# Mutating a minibinder against ferredoxin

The target is ferredoxin from Pseudomonadota.

Target sequence: MYTPQTEPQKTSTAAFQSMQPCIDNCNRCAQTCLQTAMNQCLEMGGRHVEPEHFRLMICCAEICRLSANFMLSSSPFHTRTCEVCAEICEACAKDCASIGDMDECVSICRECAESCKQMASMATH

Starting binder sequence: GEPQMTEAEILQIAALAMAYLDGYLKQGQADEAERLFGKFIKALRSWARDPELTDEEKATLKRRLDEVEAEFKRRLKAARQ

Here is the predicted structure of the unmutated complex.
């Protein structure tokens, strides 16, 4: 559990830089999921616009964007959102893999899930 | 129950997609936004006909999706001026 100090302190440049790879993956994943749902999935139709699939793509984009913003703002809750983000990204990767023709989404969702798991594991109990 | 999208989920996705397409309009890509919206609204209306939805939910969704479509057309017209 992250416990911020009682007096205001700025997150150091070094701490922000250690989070940057996870921030980058989350931003890439959010953009890829939303762009793919709104472009390639709509274009292909069929299984790519099934309600459960489309909802999962949108949910994945949302949690990734939220997680990146929490890391950027030094929210003490960022490890909790990353934990959820990792679970959703894994579900999204499996869903996209089962539908097929979604290799980019599968790849970035798996990469984002891995970096979010590492971020979540930095929380102390 | 079978997997389905609730009334609230359909409307939430409509709001998110409208914000996404607004970006295309602001970047001068009105023709592409119009094409994508056409495919998107068709998908939304298909989801809104799910037999697991009540008649009241379907009627509300039809009205709300008509409003979404009217709003997109207003934004499209404004972007082309």
């Amino acid at each position: 559990m992250y416990t911020p100090q009682t007096e205001p302190q700025k997150t150091s440049t070094a701490a922000f830089q250690s989070m940057q790879p996870c921030i980058d993956n989350c931003n890439r994943c959010a953009q890829t999921c939303l762009q793919t749902a709104m472009n390639q999935c709509l274009e292909m139709g069929g299984r790519h616009v099934e309600p459960e699939h489309f909802r999962l793509m949108i949910c994945c984009a949302e949690i990734c964007r939220l997680s990146a913003n929490f890391m950027l703002s030094s929210s003490p809750f960022h490890t909790r959102t990353c934990e959820v983000c990792a679970e959703i990204c894994e579900a999204c990767a499996k869903d996209c893999a089962s539908i097929g023709d979604m290799d980019e989404c599968v790849s970035i969702c798996r990469e984002c899930a891995e970096s979010c798991k590492q971020m979540a594991s930095m929380a102390t109990h | 129950g079978e997997p389905q999208m609730t009334e609230a989920e359909i409307l939430q996705i409509a709001a998110l997609a409208m914000a996404y397409l607004d970006g295309y309009l602001k970047q001068g890509q009105a023709d592409e936004a119009e094409r994508l919206f056409g495919k998107f609204i068709k998908a939304l209306r298909s989801w809104a006909r799910d037999p697991e939805l009540t008649d009241e939910e379907k009627a509300t969704l039809k009205r709300r999706l008509d409003e979404v479509e009217a709003e997109f057309k207003r934004r499209l017209k404004a972007a082309r001026q």

Every binding verdict here comes from assessing a predicted interface, so structures and outcomes alike are computed rather than measured.

## Candidate 1: L21R

What happens when L21, in the binder's first helix, becomes arginine?

Prediction: L21R is expected to reduce affinity sharply. The leucine rests against target M38, whereas the arginine variant cannot be placed reliably on the target, so its contacts are unknown. A likely reason is that a charged group is costly to bury beside a greasy methionine. The starting design remains the current lead.

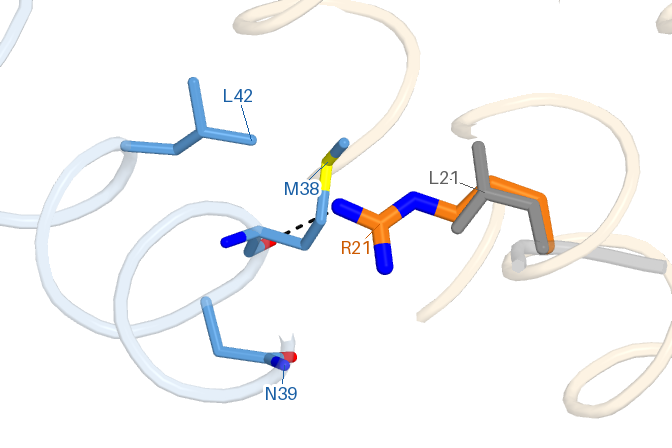
L21R near target M38, N39 and L42, with the old side chain in gray, the new one in orange and target residues in blue. Dashes in these pictures mark polar contacts in a single prediction; the description keeps to bonds found in a majority of the models.

## Candidate 2: A43L

How does the binder fare with leucine in place of A43, in its second helix?

Prediction: A43L is predicted to stabilize the complex. The alanine has no consistent partner, while the longer leucine reaches target L42 and V49. Three contacts drop away elsewhere: binder I13 with target R55, binder L16 with target E62, and binder L21 with target M38. Covering the hydrophobic L42 and V49 apparently outweighs those losses, and this candidate becomes the current lead.

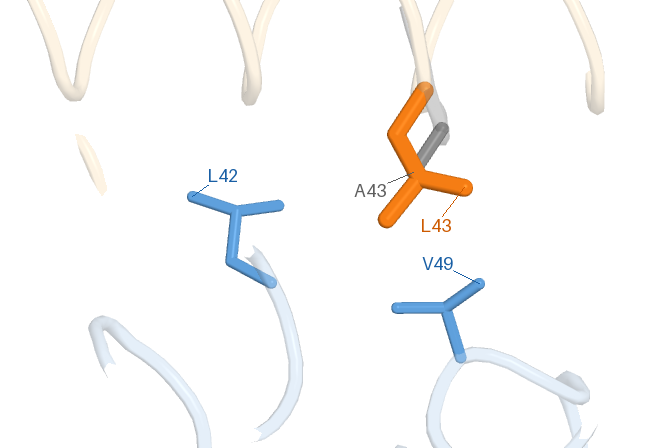
A43L with target L42 and V49.

## Candidate 3: K39Y

What does exchanging the binder's K39 for tyrosine do?

Prediction: K39Y is expected to leave affinity about the same. This second-helix lysine lies against target L42 and E43 and forms a salt bridge with the latter. Tyrosine gives up the charge pairing but still touches both residues, which suggests that covering this surface can be enough without a positive charge. The current lead keeps K39.

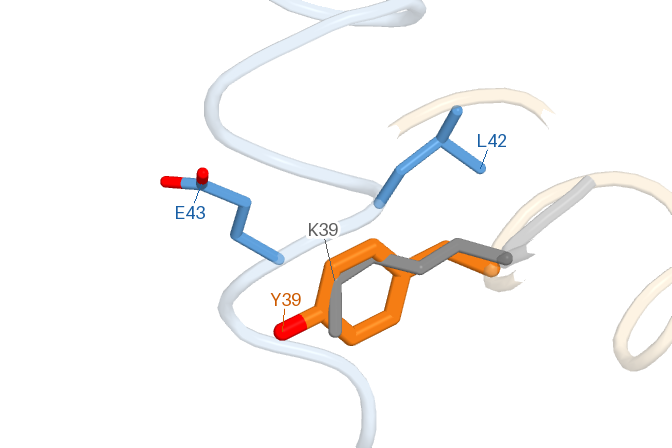
K39Y beside target L42 and E43.

## Candidate 4: E32K

What follows from reversing a charge in the binder's second helix with E32K?

Prediction: This mutation is expected to enhance affinity. Glutamate and lysine both only graze target N39, so direct contacts do not explain the gain. One possibility is a longer-range electrostatic effect, since the acidic target E43 lies a helical turn from N39. E32K joins A43L in the current lead.

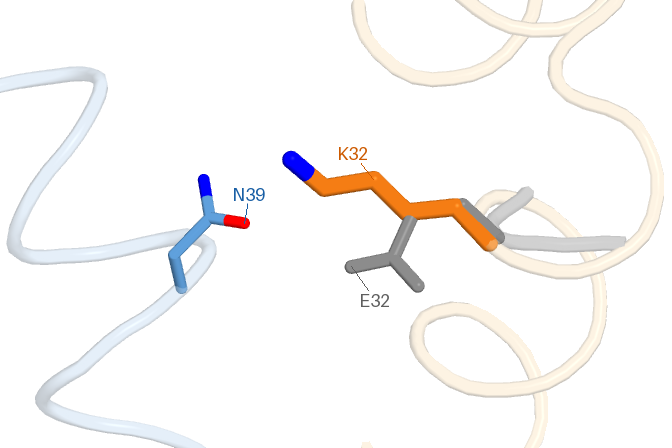
E32K near target N39.

## Candidate 5: K39G

How does the complex respond when binder K39 becomes glycine?

Prediction: K39G is predicted to destabilize the complex severely. The lysine's packing against target L42 and E43, along with its salt bridge, gives way to a faint touch on L42. Binder Y24 also loses its hydrogen bond to target N39. New contacts from binder L16 to target E62 and from binder L43 to target F54 do not make up the difference.

Because tyrosine is tolerated here, the missing bulk probably matters more than the missing charge. Glycine may also loosen the helix by making its backbone more flexible. The current lead stands.

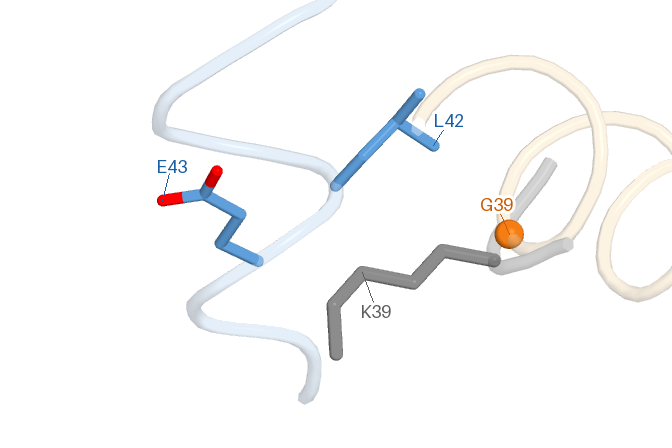
K39G with target L42 and E43.

## Candidate 6: Q4A

What is the effect of swapping Q4, in the binder's opening loop, for alanine?

Prediction: Little change in affinity is expected from Q4A. Both residues sit against target P51, and both make a backbone hydrogen bond to target R55. A bond made through the main chain can survive a change of side chain, which may be why the glutamine is dispensable. The mutation is not carried forward.

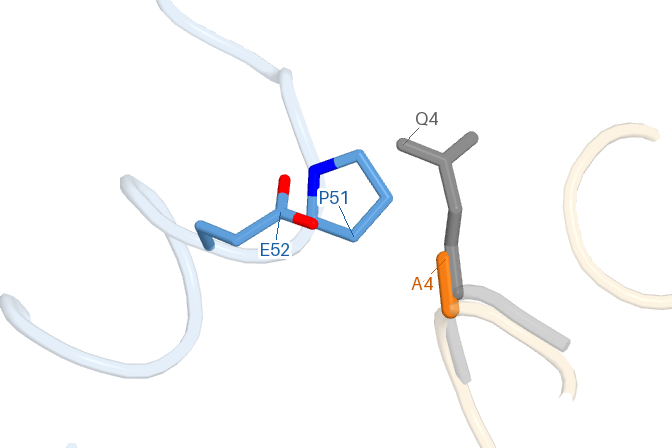
Q4A near target P51 and E52.

## Candidate 7: W47L

What if leucine replaces W47 in the binder's second helix?

Prediction: W47L is expected to reduce affinity by a wide margin. Tryptophan spans target P51 and F54, but leucine reaches only P51. Binder L43 picks up a contact with F54, and binder L16 trades target I58 for E62. The broad indole ring seems to cover the proline and phenylalanine in a way that a smaller hydrophobic group cannot. W47 stays.

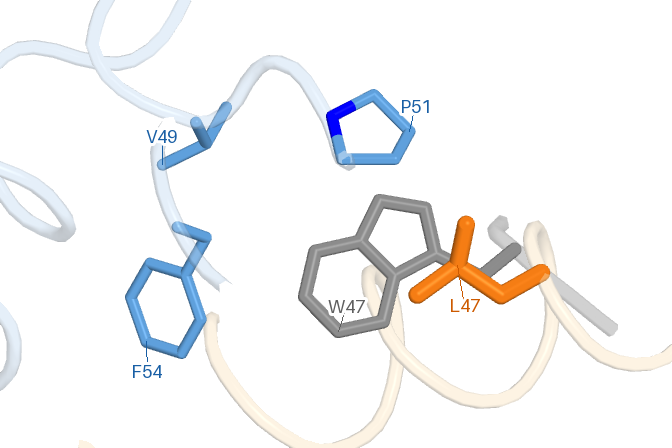
W47L with target V49, P51 and F54.

## Candidate 8: L43K

How does lysine compare with the leucine now at binder position 43?

Prediction: L43K is predicted to destabilize the complex strongly. Lysine still touches target V49, as leucine does, but it brings a charge to a nonpolar surface, where shedding water is probably expensive. Elsewhere, binder K39 loses its packing against target L42, binder L16 shifts from target I58 to E62, and binder I13 gains target F54. The current lead retains L43.

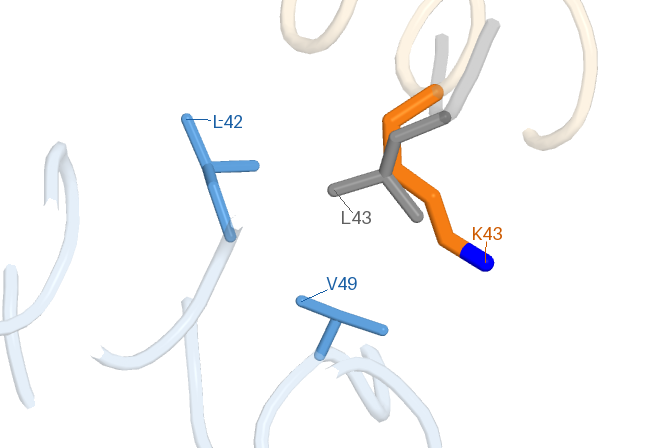
L43K beside target L42 and V49.

## Candidate 9: M5V

What comes of changing the binder's loop residue M5 to valine?

Prediction: With M5V, the complex is predicted to be about as stable as before. Valine meets target P51 just as methionine does, so a shorter nonpolar side chain appears sufficient. Binder L16 exchanges target I58 for E62, and binder L43 adds target F54, with no clear net effect. The current lead is unchanged.

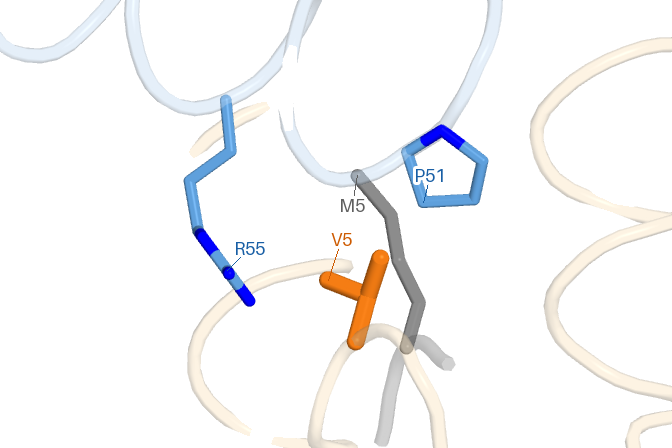
M5V near target P51 and R55.

## Candidate 10: L21F

What does phenylalanine do in place of binder L21?

Prediction: L21F is expected to enhance affinity. In the current lead, the leucine has no lasting contact with the target, while phenylalanine brushes target M38 and L42. Such light contact is only a partial explanation, but a larger ring plausibly begins to fill space beside these two hydrophobic residues. The current lead now carries L21F+E32K+A43L.

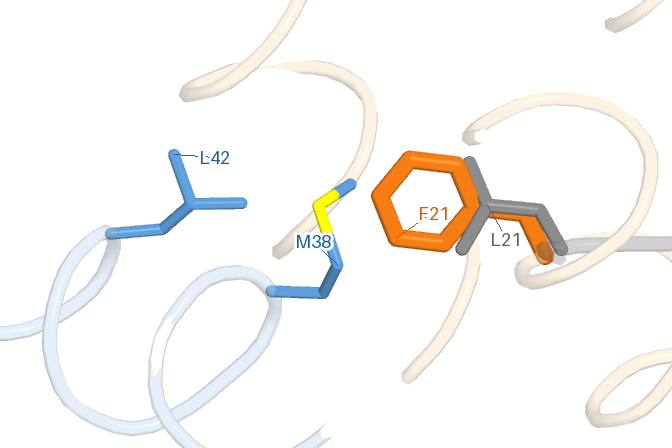
L21F with target M38 and L42.

## Candidate 11: L43K

How does L43K behave now that the binder has F21?

Prediction: Once again, L43K is expected to reduce affinity greatly. Either side chain touches target V49, and the lysine variant even gains a hydrogen bond between binder K32 and target N39. The same result in two backgrounds strengthens the inference that this site disfavors a positive charge, even when the contact itself survives. The mutation is set aside.

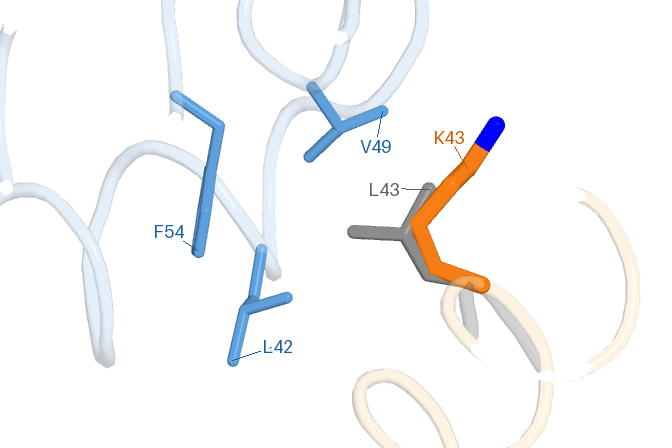
L43K with target L42, V49 and F54.

## Candidate 12: L43F

And what if binder L43 becomes phenylalanine?

Prediction: L43F is predicted to leave the stability of the complex essentially level. The ring keeps the leucine's contact with target V49 and adds target L42. Binder E9 also settles against target R55, binder L36 meets target L42, and binder W47 forms a hydrogen bond to the backbone of target V49. These additions bring no clear benefit, perhaps because leucine already supplies the hydrophobic bulk this position needs. The current lead keeps L43.

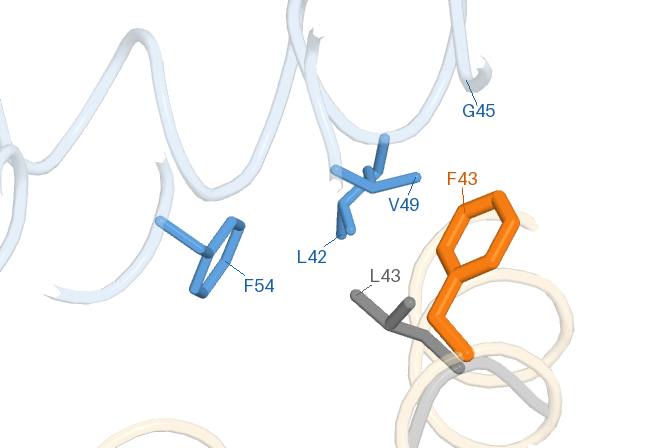
L43F among target L42, G45, V49 and F54.

## Candidate 13: F40M

What is the result of putting methionine in place of F40, in the binder's second helix?

Prediction: F40M is predicted to stabilize the complex. Phenylalanine contacts target M38 and L42, whereas methionine contacts target L42 and F54. Around it, binder L16 gains target M38, and binder F21 now sits firmly against target L42. The slimmer, more flexible side chain may let its neighbors fit the hydrophobic surface more closely. The current lead becomes L21F+E32K+F40M+A43L.

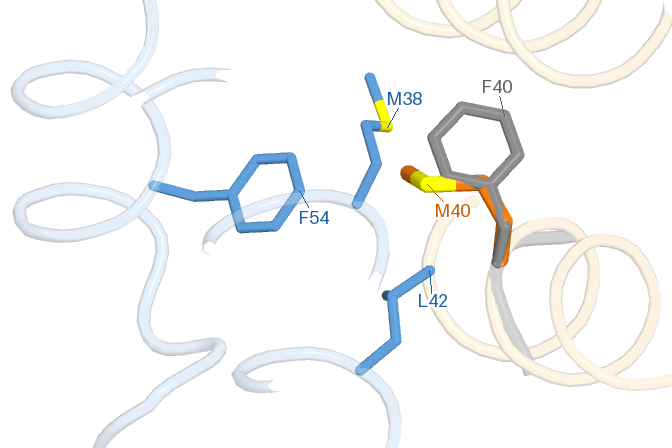
F40M with target M38, L42 and F54.

## Candidate 14: A17L

What happens when A17, in the binder's first helix, becomes leucine?

Prediction: A17L is expected to reduce affinity steeply. Alanine nestles against target M38, yet the larger leucine holds no consistent contact with the target. Binder F21 also loses its packing with target L42, as does binder Y24 with target N39. There is probably room here for little more than a methyl group, so extra bulk disturbs the fit along the helix. A17 stays.

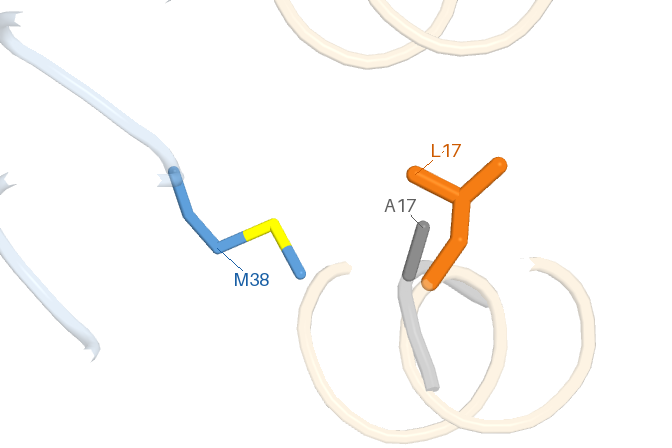
A17L beside target M38.

## Candidate 15: F21I

How does isoleucine compare with the binder's F21?

Prediction: F21I is predicted to destabilize the complex substantially. Phenylalanine now lies against both target M38 and L42, and isoleucine keeps hold of neither. Packing is also lost between binder Y24 and target N39 and between binder L36 and target E43, although binder M40 gains target M38. Taken with the leucine and arginine variants, this suggests that position 21 benefits from reach and shape as well as nonpolar character. The current lead retains F21.

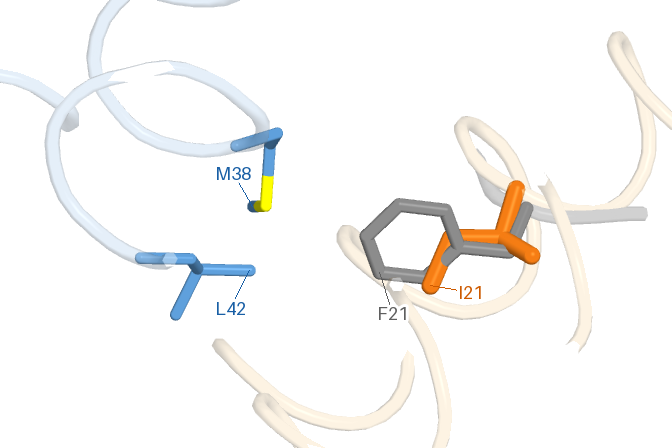
F21I with target M38 and L42.

## Candidate 16: E9D

What does shortening E9 to aspartate do in the binder's first helix?

Prediction: Affinity is expected to hold roughly steady with E9D. Both acidic residues form a salt bridge with target R55, whose long, flexible side chain can presumably adjust to either. A new hydrogen bond between binder Q12 and target E62 makes no evident difference. The current lead keeps E9.

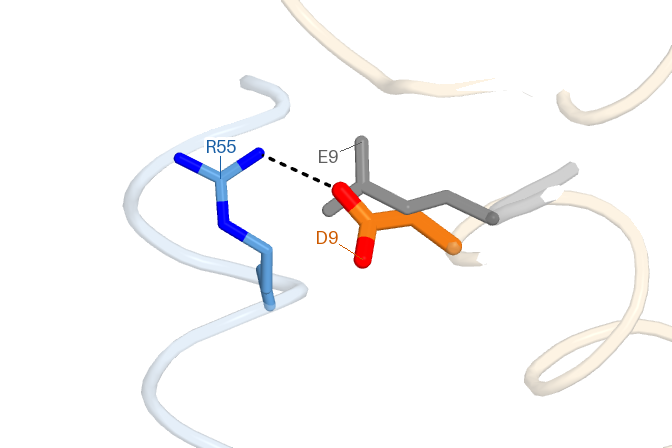
E9D beside target R55.

## The final design: L21F+E32K+F40M+A43L

Candidate 13 ranks highest in the series. Its interface is modelled with confidence, and its predicted affinity is far better than that of the starting design.

Final binder sequence: GEPQMTEAEILQIAALAMAYFDGYLKQGQADKAERLFGKMIKLLRSWARDPELTDEEKATLKRRLDEVEAEFKRRLKAARQ

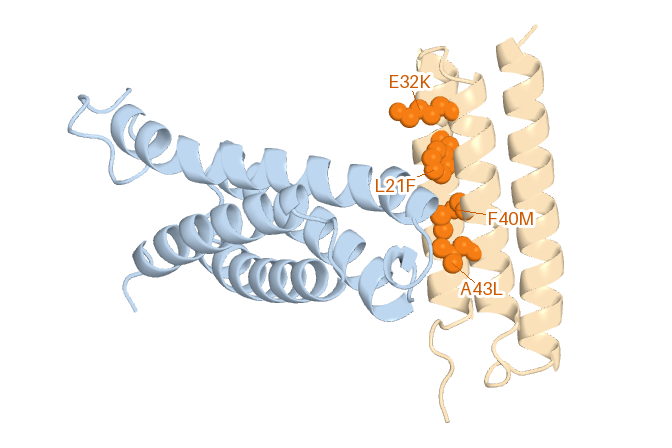
The whole final complex, with the target in pale blue, the binder in pale orange and the side chains of L21F+E32K+F40M+A43L as orange spheres.

## What this target wants from a binder

The predictions favor close hydrophobic coverage of target M38, L42, V49, P51 and F54. On the binder's first helix, that means a small residue at position 17 and an aromatic ring at 21. On the second, it means a flexible methionine at 40, leucine or phenylalanine at 43, and a broad tryptophan at 47. Binder I13, L16 and Y20 extend the coverage to target I58 and L34, though no candidate tests them.

Around this core, the models favor a substantial side chain at binder position 39, either lysine or tyrosine, and lysine over glutamate at 32. Either acidic residue at position 9 pairs with target R55, and loop positions 4 and 5 accept the smaller residues tried. Binder Y20 and Y24 form hydrogen bonds to target N39, and binder R35 pairs with target E43, but the importance of these links is untested.

The changes to avoid, according to the predictions, are a positive charge at binder position 21 or 43, isoleucine at 21, extra bulk at 17, glycine at 39 and leucine at 47. Added contacts alone do not reliably improve predicted affinity, so each side chain should match the space and chemistry of the surface it faces.